Client: The target is a PqqD family protein from Halobacteriovorax, possibly one domain of it, and the binder is a 93-residue minibinder. I have two sequences, then a series of edits to ask about.
Target sequence: MSELQINEGLKLQKCDDVVSRKNANDIIVLMKMDDSSSFFKINGVAAEVWDLLSDGKSVKEVLDQLEGEYNVTREVLLGDVSKLITQLVDKNLAVTA
Starting binder sequence: SSSSAAYDARYRFNNVEEYGDDDEDEDENEELVLKLIFDLIRLRFRKKGMTKYAKLFDKLSEKKKKKVVKTLVKNKLTDKELAALVEKIAAKQ

Modelled complex:
């Protein structure tokens, strides 16, 4: 289990070998170029976070925006965003930049 | 039912889930996954400077595109093997 340290200046990039699409329900599916037999699904607030990070936003900018949209503490948001980023990196769907 | 922006713990970030070919839970994902594989094929060709084959693939009927996908999913094809497959299927009537 890798330990990834997340700071608010962190940015994330989708791996060059990953494709993604969003459906009508704002569910995001991702597939790795070398494994067309499986896919990954991201939904809910996680899909919003993915969109922002993919657009080049830092973790700070993501937290700033989510705090404005949701009635939840920054501490909880940081924990959840960090969890998502760790999952994305562990699954080789994204890399830190 | 409409316009709730409330952060709900039931929708937290535990949802990067991996799904395989045998997952029968939701038919709505089948069309989306198929389209994603079409994007994947285009990406492979574009990254290798093989744009000619991306264009050839795009001109295939949906039935022929699905044949390419079935072969790709069942086998690990090199970029050259995938290009040859696309040419072969494009040449069929």
């Amino acid at each position: 289990m890798s330990e990834l340290q997340i700071n608010e200046g962190l940015k994330l990039q989708k791996c060059d070998d990953v494709v993604s699409r969003k459906n009508a329900n704002d569910i995001i599916v991702l597939m790795k170029m070398d494994d067309s037999s499986s896919f990954f699904k991201i939904n809910g607030v996680a899909a919003e976070v993915w969109d922002l990070l993919s657009d080049g936003k830092s973790v700070k900018e993501v937290l700033d925006q989510l705090e404005g949209e949701y009635n939840v503490t920054r501490e909880v948001l940081l924990g959840d965003v960090s969890k998502l980023i760790t999952q994305l990196v562990d699954k080789n769907l994204a890399v830190t930049a | 039912s409409s316009s709730s922006a409330a952060y709900d713990a039931r929708y937290r970030f535990n949802n990067v889930e991996e799904y395989g070919d045998d997952d029968e839970d939701e038919d709505e994902n089948e069309e989306l996954v198929l389209k994603l594989i079409f994007d994947l094929i285009r990406l492979r060709f574009r990254k290798k400077g093989m744009t000619k084959y991306a264009k050839l693939f795009d001109k295939l009927s949906e039935k022929k595109k699905k044949k390419v996908v079935k072969t790709l999913v069942k086998n690990k094809l090199t970029d050259k093997e995938l290009a040859a497959l696309v040419e072969k299927i494009a040449a069929k009537q």
How does the starting design sit?

Consultant: Structures and outcomes alike are computed here, not measured, so whether any design really binds is unknown. In the model, the binder makes three kinds of contact. Its strand, around Glu17 and Tyr19, pairs backbone to backbone with target Phe39 and Lys41. Its first helix lays Leu36, Ile37, Leu40 and Leu43 over a greasy patch that includes target Val19, Met31 and Met33, while binder Asp39 forms a salt bridge with target Arg21. Its early loop puts Tyr7, Phe13 and Val16 against target helices, near Val45, Leu77, Leu84 and Leu88. Each candidate is compared with the best design so far, and its edits are kept only if it is predicted to do better.

Client: The first candidate is D21V + D25E, both in the loop after the strand. Predict the consequence for target engagement.

Consultant: Probably much stronger engagement, so both edits are carried forward. Residue 21 keeps its backbone hydrogen bond with target Ser37, and the new valine packs on Ser38 as well as Ser37. Residue 25 has no steady contact before or after. The likely reason is that an uncharged side chain suits this edge better than an acid, though the two edits aren't tested apart.

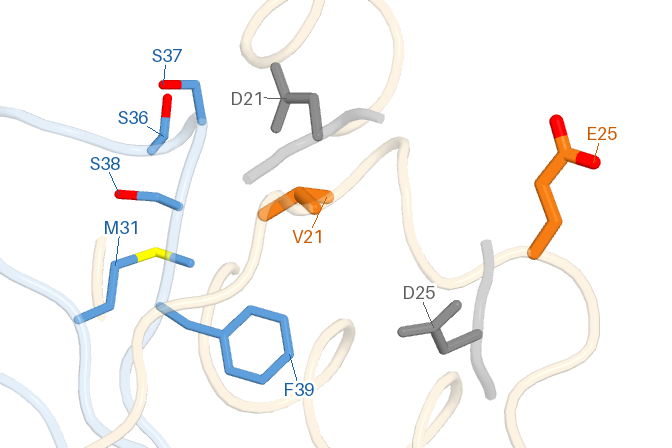
D21V + D25E beside target Met31, Ser36, Ser37, Ser38 and Phe39, with old side chains gray, new ones orange and the target's residues blue. In every panel, a dashed line is a polar contact in that particular model; the description keeps to bonds found in a majority of the models.

Client: Next is Y11S + E24T + L36F, two loop edits and one in helix 1. Does it outperform the current lead at binding?

Consultant: No, it is predicted to underperform, so the lead stands. Neither Tyr11 nor Glu24 has a steady contact in this lead, and their replacements have none either. Leu36 packs on target Val19, Ser20, Arg21, Val29, Leu30 and Met31. Phe36 reaches Arg21, Lys22, Asn23, Ile27 and Val29 instead, and the whole pose shifts. Perhaps the bulkier ring doesn't fit where leucine does, but the three edits come together.

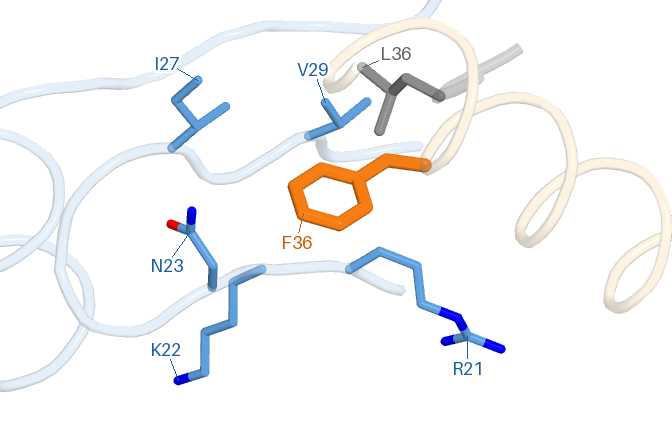
L36F near target Arg21, Lys22, Asn23, Ile27 and Val29, with the old binder laid onto the new pose.

Client: For my report I need a short answer: what is the expected effect of L32I + L72P, in helices 1 and 3?

Consultant: Expected to diminish binding, and severely. Ile32 keeps all of leucine's contacts, with target Arg21, Asn23 and Val29. Leu72 packs on target Ser36, and Pro72 loses that contact. Lys35's backbone hydrogen bond to Arg21 goes too. Proline tends to disrupt helices, which makes L72P the likelier culprit, though nothing here isolates it.

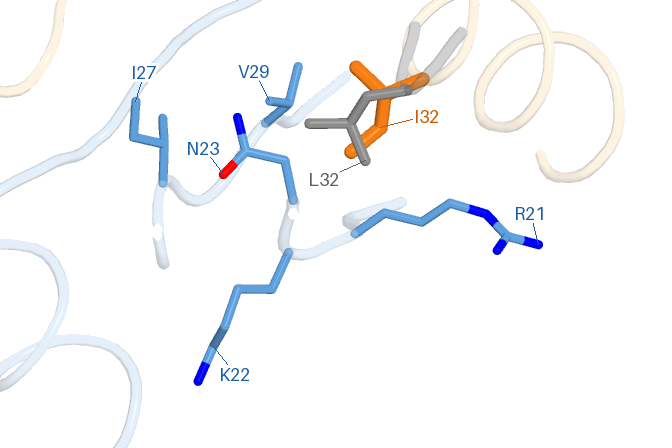
L32I near target Arg21, Lys22, Asn23, Ile27 and Val29.

Client: Relative to the current lead, would R12N + N15D + G20E be expected to raise or lower binding? The first two sit in the early loop, the third in the strand.

Consultant: Raise it, most likely, by a clear margin, and all three are carried forward. Asn15 only grazes target Lys41 and Gln87, whereas Asp15 forms a salt bridge with target Lys83 and a hydrogen bond to Gln87. Asn12 gains a backbone-to-backbone hydrogen bond with target Val45. Residue 20 touches the target only lightly either way. The loop also resettles: Asp8 now contacts target Tyr70 and Asn71, while Tyr7 gives up Val72, Leu77 and its hydrogen bond to Asp80. An acid facing a lysine is a plausible source of the gain, but the credit can't be divided.

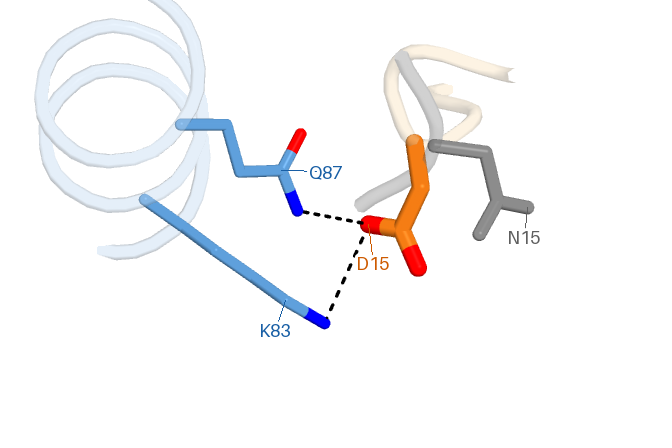
N15D near target Lys83 and Gln87.

Client: K35L + L85A, in helices 1 and 4: keep or toss, binding-wise?

Consultant: Either; predicted binding is about the same, so the lead stays as it is. Leu35 still packs on target Arg21 but loses the backbone hydrogen bond that Lys35 makes there. Residue 85 has no steady target contact in either form. Losing a lysine beside an arginine may offset the lost bond, since the two carry like charges.

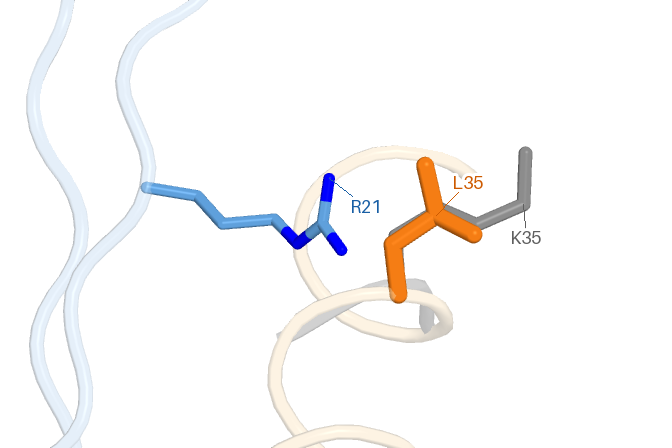
K35L near target Arg21.

Client: Does Y7D + N14P + R44M, two loop edits and one in helix 1, represent an improvement in binding to the target?

Consultant: No, a large predicted regression. Residue 7 merely brushes target Asn71, before and after. Asn14 has a hydrogen bond to target Asn43, and Pro14 swaps it for packing on the same residue. Met44 still packs on target Met33, as Arg44 does. Val16 loses its contact with Leu88. These changes look too small for so large a drop, and the contacts don't say which edit is responsible.

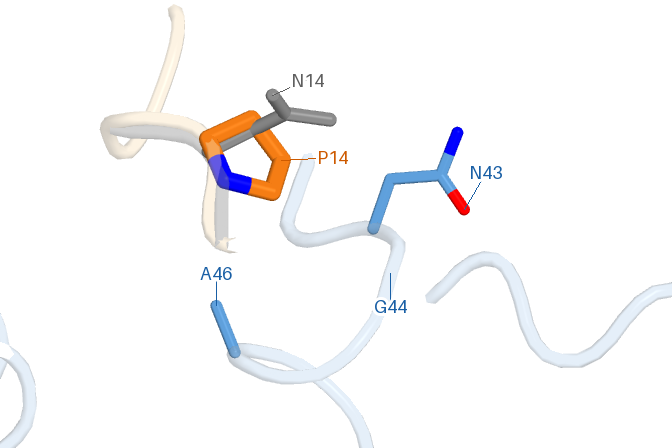
N14P near target Asn43, Gly44 and Ala46.

Client: Predict the consequence of E17P + L36N for target engagement. One is in the strand, the other in helix 1.

Consultant: Probably far weaker engagement. Glu17 pairs backbone to backbone with target Lys41, and Pro17 has no steady contact at all. Asn36 keeps only Arg21 and Val29 from leucine's wide set of contacts, adding a hydrogen bond to target Asn23. The binder settles in a different pose. Proline is poorly suited to strand pairing and asparagine is polar where leucine is greasy, so either edit could be costly.

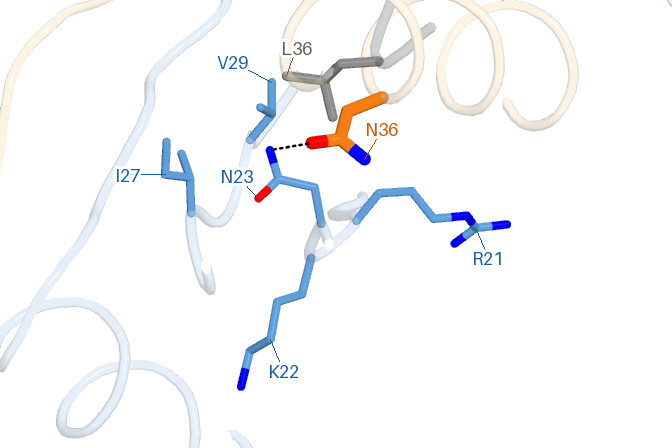
L36N near target Arg21, Lys22, Asn23, Ile27 and Val29, with the old binder laid onto the new pose.

Client: Y7D again, now with D22E, another loop edit. Does Y7D + D22E outperform the current lead?

Consultant: No, the two are predicted to perform alike. Asp7 brushes target Asn71 as lightly as Tyr7 does, and residue 22 has no steady contact in either form. With so little contact at stake, a flat result is unsurprising. It also suggests that Y7D alone doesn't explain the earlier large loss.

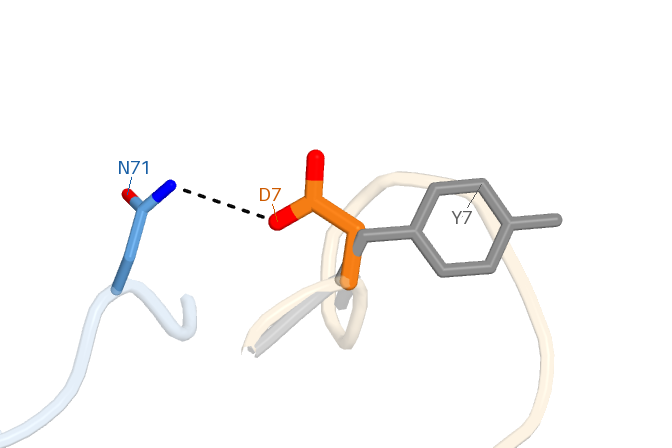
Y7D near target Asn71.

Client: A short answer for the report on Y7D + L56I + E62L, please, the last two being in helices 2 and 3. What is the expected effect?

Consultant: Expected to have no real effect. Residue 7 keeps its faint touch on target Asn71, and residues 56 and 62 have no steady target contact before or after. Changes away from the interface can still matter through folding, but no such effect shows here.

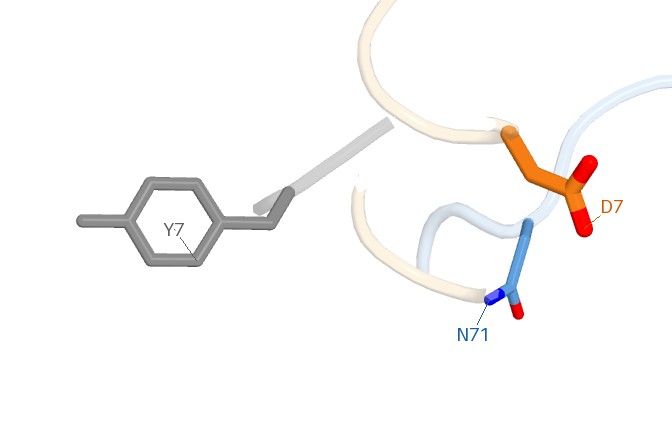
Y7D near target Asn71, with the old binder laid onto the new pose.

Client: Would N14P + K35L, one in the loop and one in helix 1, be expected to raise or lower binding?

Consultant: Neither; it would likely leave binding about unchanged. Pro14 again trades the hydrogen bond to target Asn43 for packing on it, and Leu35 again keeps its packing on target Arg21 without the backbone hydrogen bond. Both positions seem forgiving. That shifts suspicion for the earlier loss with Y7D and N14P toward R44M, without proving it.

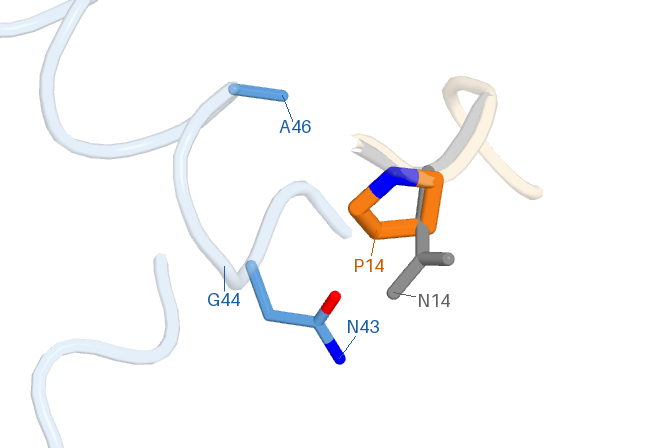
N14P near target Asn43, Gly44 and Ala46.

Client: E17H + V21P, in the strand and the loop after it: keep or toss?

Consultant: Toss; predicted binding worsens greatly. His17 retains the backbone pairing with target Lys41. Pro21 still packs on Ser37 and Ser38 but loses the backbone hydrogen bond with Ser37, and Leu72 loses its contact with Ser36. Proline's restricted backbone hydrogen bonding probably hurts here, although E17H can't be cleared.

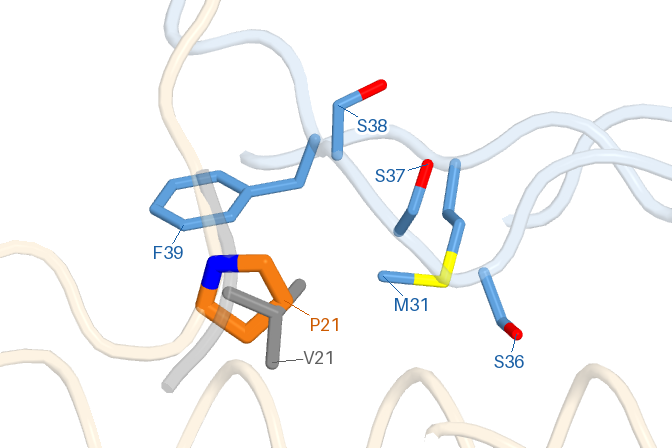
V21P near target Met31, Ser36, Ser37, Ser38 and Phe39.

Client: Does R10Y + I37T + L43H represent an improvement? The first is in the early loop, the others in helix 1.

Consultant: No, a predicted regression. Arg10 uses its side chain to hydrogen-bond the backbone of target Glu69, and packs on Tyr70. Tyr10 instead packs on Val45, Tyr70, Val72, Leu77 and Asp80, with a hydrogen bond to Asp80. Asp8 loses its contacts with Tyr70 and Asn71. Thr37 still packs on Met31, while His43 drops Asp17 and gains a hydrogen bond to the backbone of Asp16. The richer contacts of Tyr10 don't rescue the candidate, perhaps because threonine and histidine are more polar than the residues they replace.

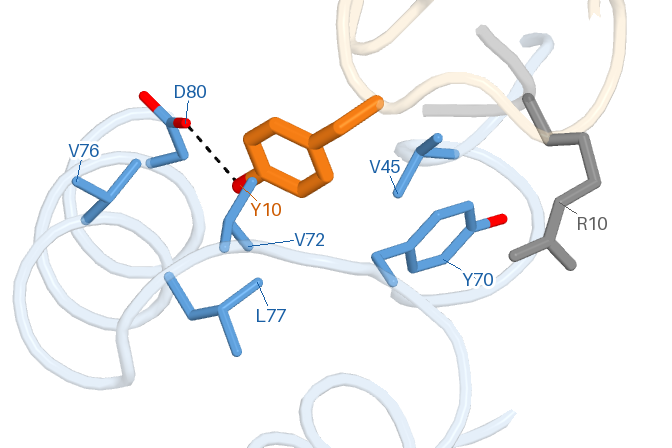
R10Y near target Val45, Tyr70, Val72, Val76, Leu77 and Asp80, with the old binder laid onto the new pose.

Client: Predict the consequence of R44P + V73L, in helices 1 and 3.

Consultant: Probably much weaker engagement. Arg44 packs on target Met33, and Pro44 scarcely reaches it. Leu73 gains packing on Ser36, where valine has only a light touch. Elsewhere, Glu18 loses its hydrogen bond to Ser38, and Lys35 its backbone hydrogen bond to Arg21. A proline within helix 1 is the likelier problem, since it can disturb the helix that carries much of the interface.

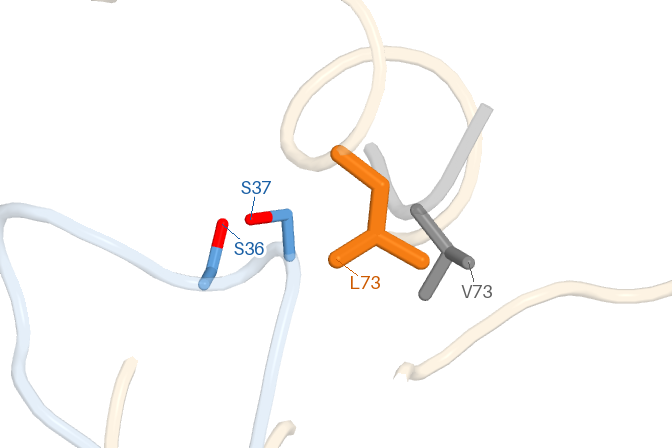
V73L near target Ser36 and Ser37.

Client: Does Y7D + E20G + V21E outperform the current lead? These fall in the loop, the strand and the loop after it.

Consultant: No, it is predicted to underperform. Glu21 keeps the backbone hydrogen bond with target Ser37 but loses valine's packing on Ser38. Gly20 gives up a faint touch on Phe39, and residue 7 is as marginal as before. Glu17 gains a salt bridge with Lys41, yet Glu18 loses its hydrogen bond to Ser38. An acid at 21 again looks less favorable than valine, though E20G also undoes an edit carried forward earlier.

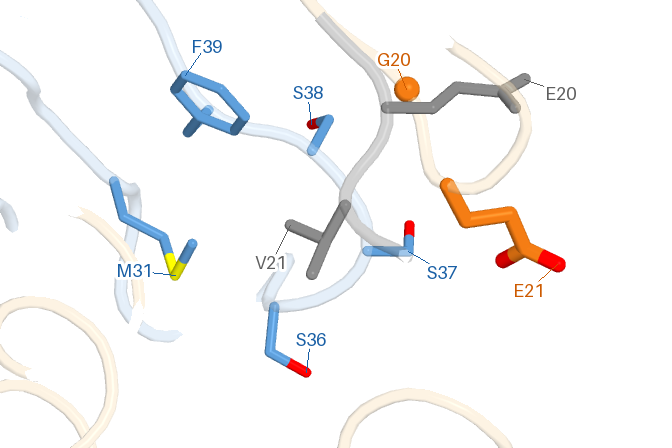
V21E and E20G near target Met31, Ser36, Ser37, Ser38 and Phe39.

Client: For the report, what is the expected effect of F13Q + E18Y + L32Q, in the loop, strand and helix 1?

Consultant: Expected to have no clear effect, which is surprising. Phe13 packs on target Val45, Ala46, Val49, Asp80, Val81 and Leu84, and Gln13 keeps only Asp80. Tyr18 still packs on Ser38 and Phe40 but lacks glutamate's hydrogen bond to Ser38. Gln32 replaces leucine's packing on Arg21, Asn23 and Val29 with hydrogen bonds to Asn23 and Asn25. The pose shifts, costing the backbone bonds of Asn12 and Val21, while Glu17 gains a salt bridge with Lys41. New polar contacts may offset the losses, but the contacts don't settle it.

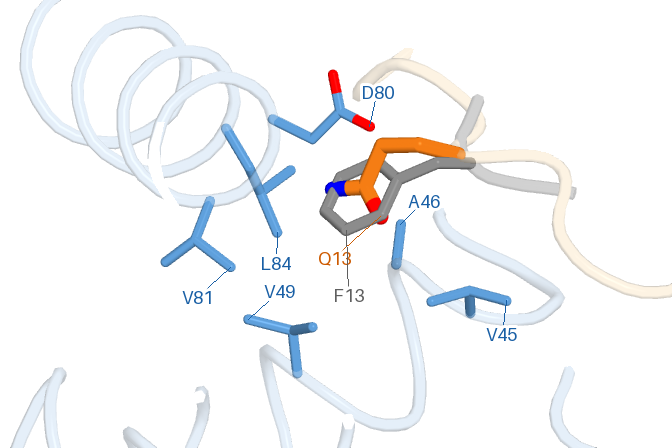
F13Q near target Val45, Ala46, Val49, Asp80, Val81 and Leu84.

Client: Would V16K + E20D + D39N be expected to raise or lower binding? They sit in the loop, the strand and helix 1.

Consultant: Lower it, most likely, and by a lot. Val16 packs on target Phe40, Ile42, Leu88 and Lys91, and its backbone hydrogen-bonds Gln87. Glu20 only skims the target. Asp39 packs on Val19 and holds the salt bridge with Arg21. The variant's placement is too uncertain for its new contacts to be read. A lysine among greasy residues and beside Lys91 is a poor match, and asparagine lacks the charge to pair with Arg21, so both edits are suspects.

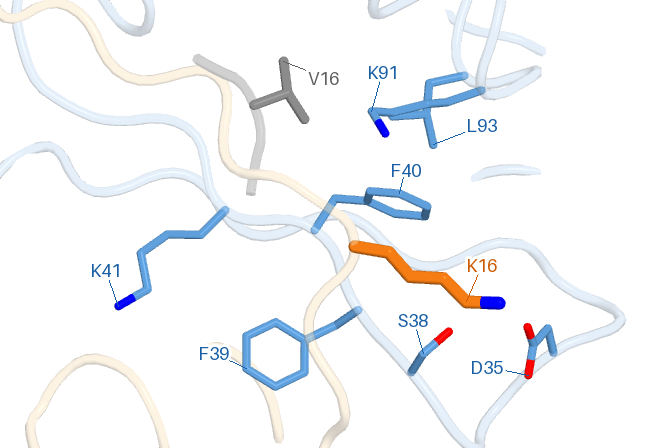
V16K near target Asp35, Ser38, Phe39, Phe40, Lys41, Lys91 and Leu93, with the variant laid onto the earlier design's pose.

Client: Y11D + Y19W + V73Q, in the loop, strand and helix 3: keep or toss?

Consultant: Toss; predicted binding falls sharply. In this lead Tyr11 packs on target Val45, Tyr70, Val72 and Leu77 and hydrogen-bonds Asp80, while Asp11 has no steady contact. Tyr7 moves onto Tyr70, Val72 and Leu77, but Asp8 loses Tyr70 and Asn71. Trp19 preserves tyrosine's contacts, and Gln73 gains a hydrogen bond to the backbone of Ser36. The lost aromatic packing at 11 is the likeliest cause, since a small charged side chain can't replace it.

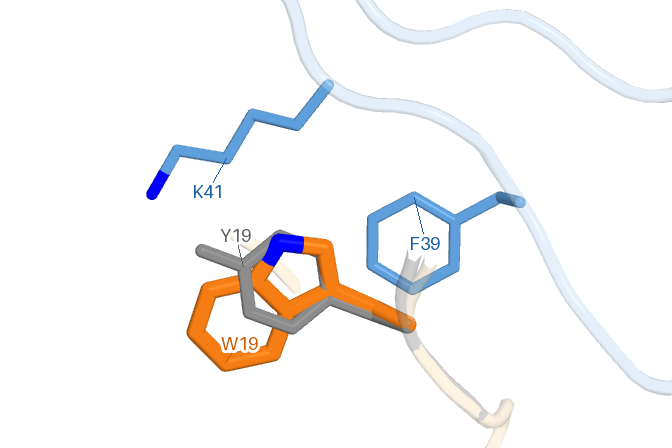
Y19W near target Phe39 and Lys41.

Client: Does L36V + R44E + L72I, two edits in helix 1 and one in helix 3, represent an improvement?

Consultant: No, a large predicted regression. Val36 contacts only target Arg21, Asn23 and Val29, losing Val19, Ser20, Leu30 and Met31. Glu44 still packs on Met33 and adds Met31. Ile72 leaves Ser36 for Phe39. The pose shifts, and Val21 loses both its backbone hydrogen bond and its packing on Ser37. Valine is probably too small to cover leucine's patch, but the other edits may contribute.

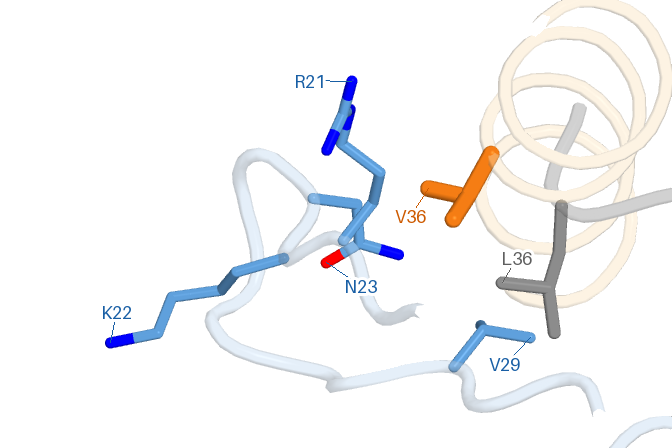
L36V near target Arg21, Lys22, Asn23 and Val29, with the old binder laid onto the new pose.

Client: Which design does that leave as the overall best?

Consultant: The one carrying D21V + D25E and R12N + N15D + G20E. It is predicted to be far better than the starting design, and its modelled interface is confident.
Final binder sequence: SSSSAAYDARYNFNDVEEYEVDDEEEDENEELVLKLIFDLIRLRFRKKGMTKYAKLFDKLSEKKKKKVVKTLVKNKLTDKELAALVEKIAAKQ

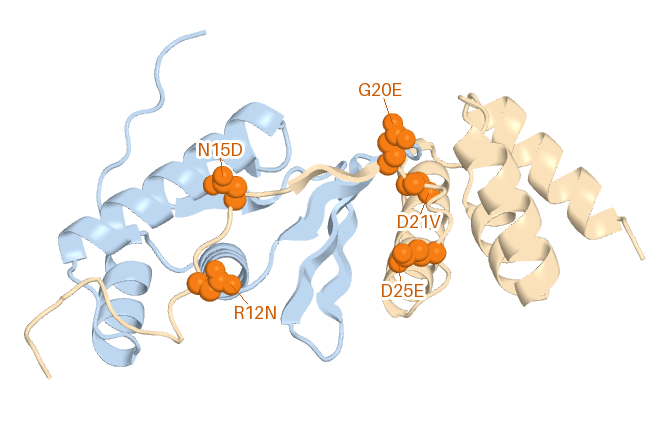
The whole final complex, with the target pale blue, the binder pale orange and the side chains that differ from the start as orange spheres.

Client: What does this target want from a binder?

Consultant: The predictions favor three things. First, a strand that pairs cleanly with target Ser37, Phe39 and Lys41. Valine suits position 21, where both acids tried fare worse, and proline is best avoided at 17 and 21, where it costs a backbone hydrogen bond.

Second, a greasy helix face over target Val19, Met31 and Met33. Leucine looks best at 36, since phenylalanine, asparagine and valine all appear in losing candidates. Leu40, Leu43 and Ile37 share that patch, and Asp39 answers Arg21.

Third, a loop that matches the target helices: tyrosine at 11 for the pocket by Val72 and Leu77, an acid at 15 for Lys83, and a small greasy residue at 16, not a lysine.

Some positions look forgiving. Aspartate at 7, proline at 14 and leucine at 35 each appear in candidates predicted to match the lead. Phe13 and Leu32 make many contacts, yet glutamine at both is tolerated in one combination. Positions 44 and 72 deserve caution, because every change tried there falls in a candidate predicted to be far worse. Most edits are tested in company, so these are leanings, not rules.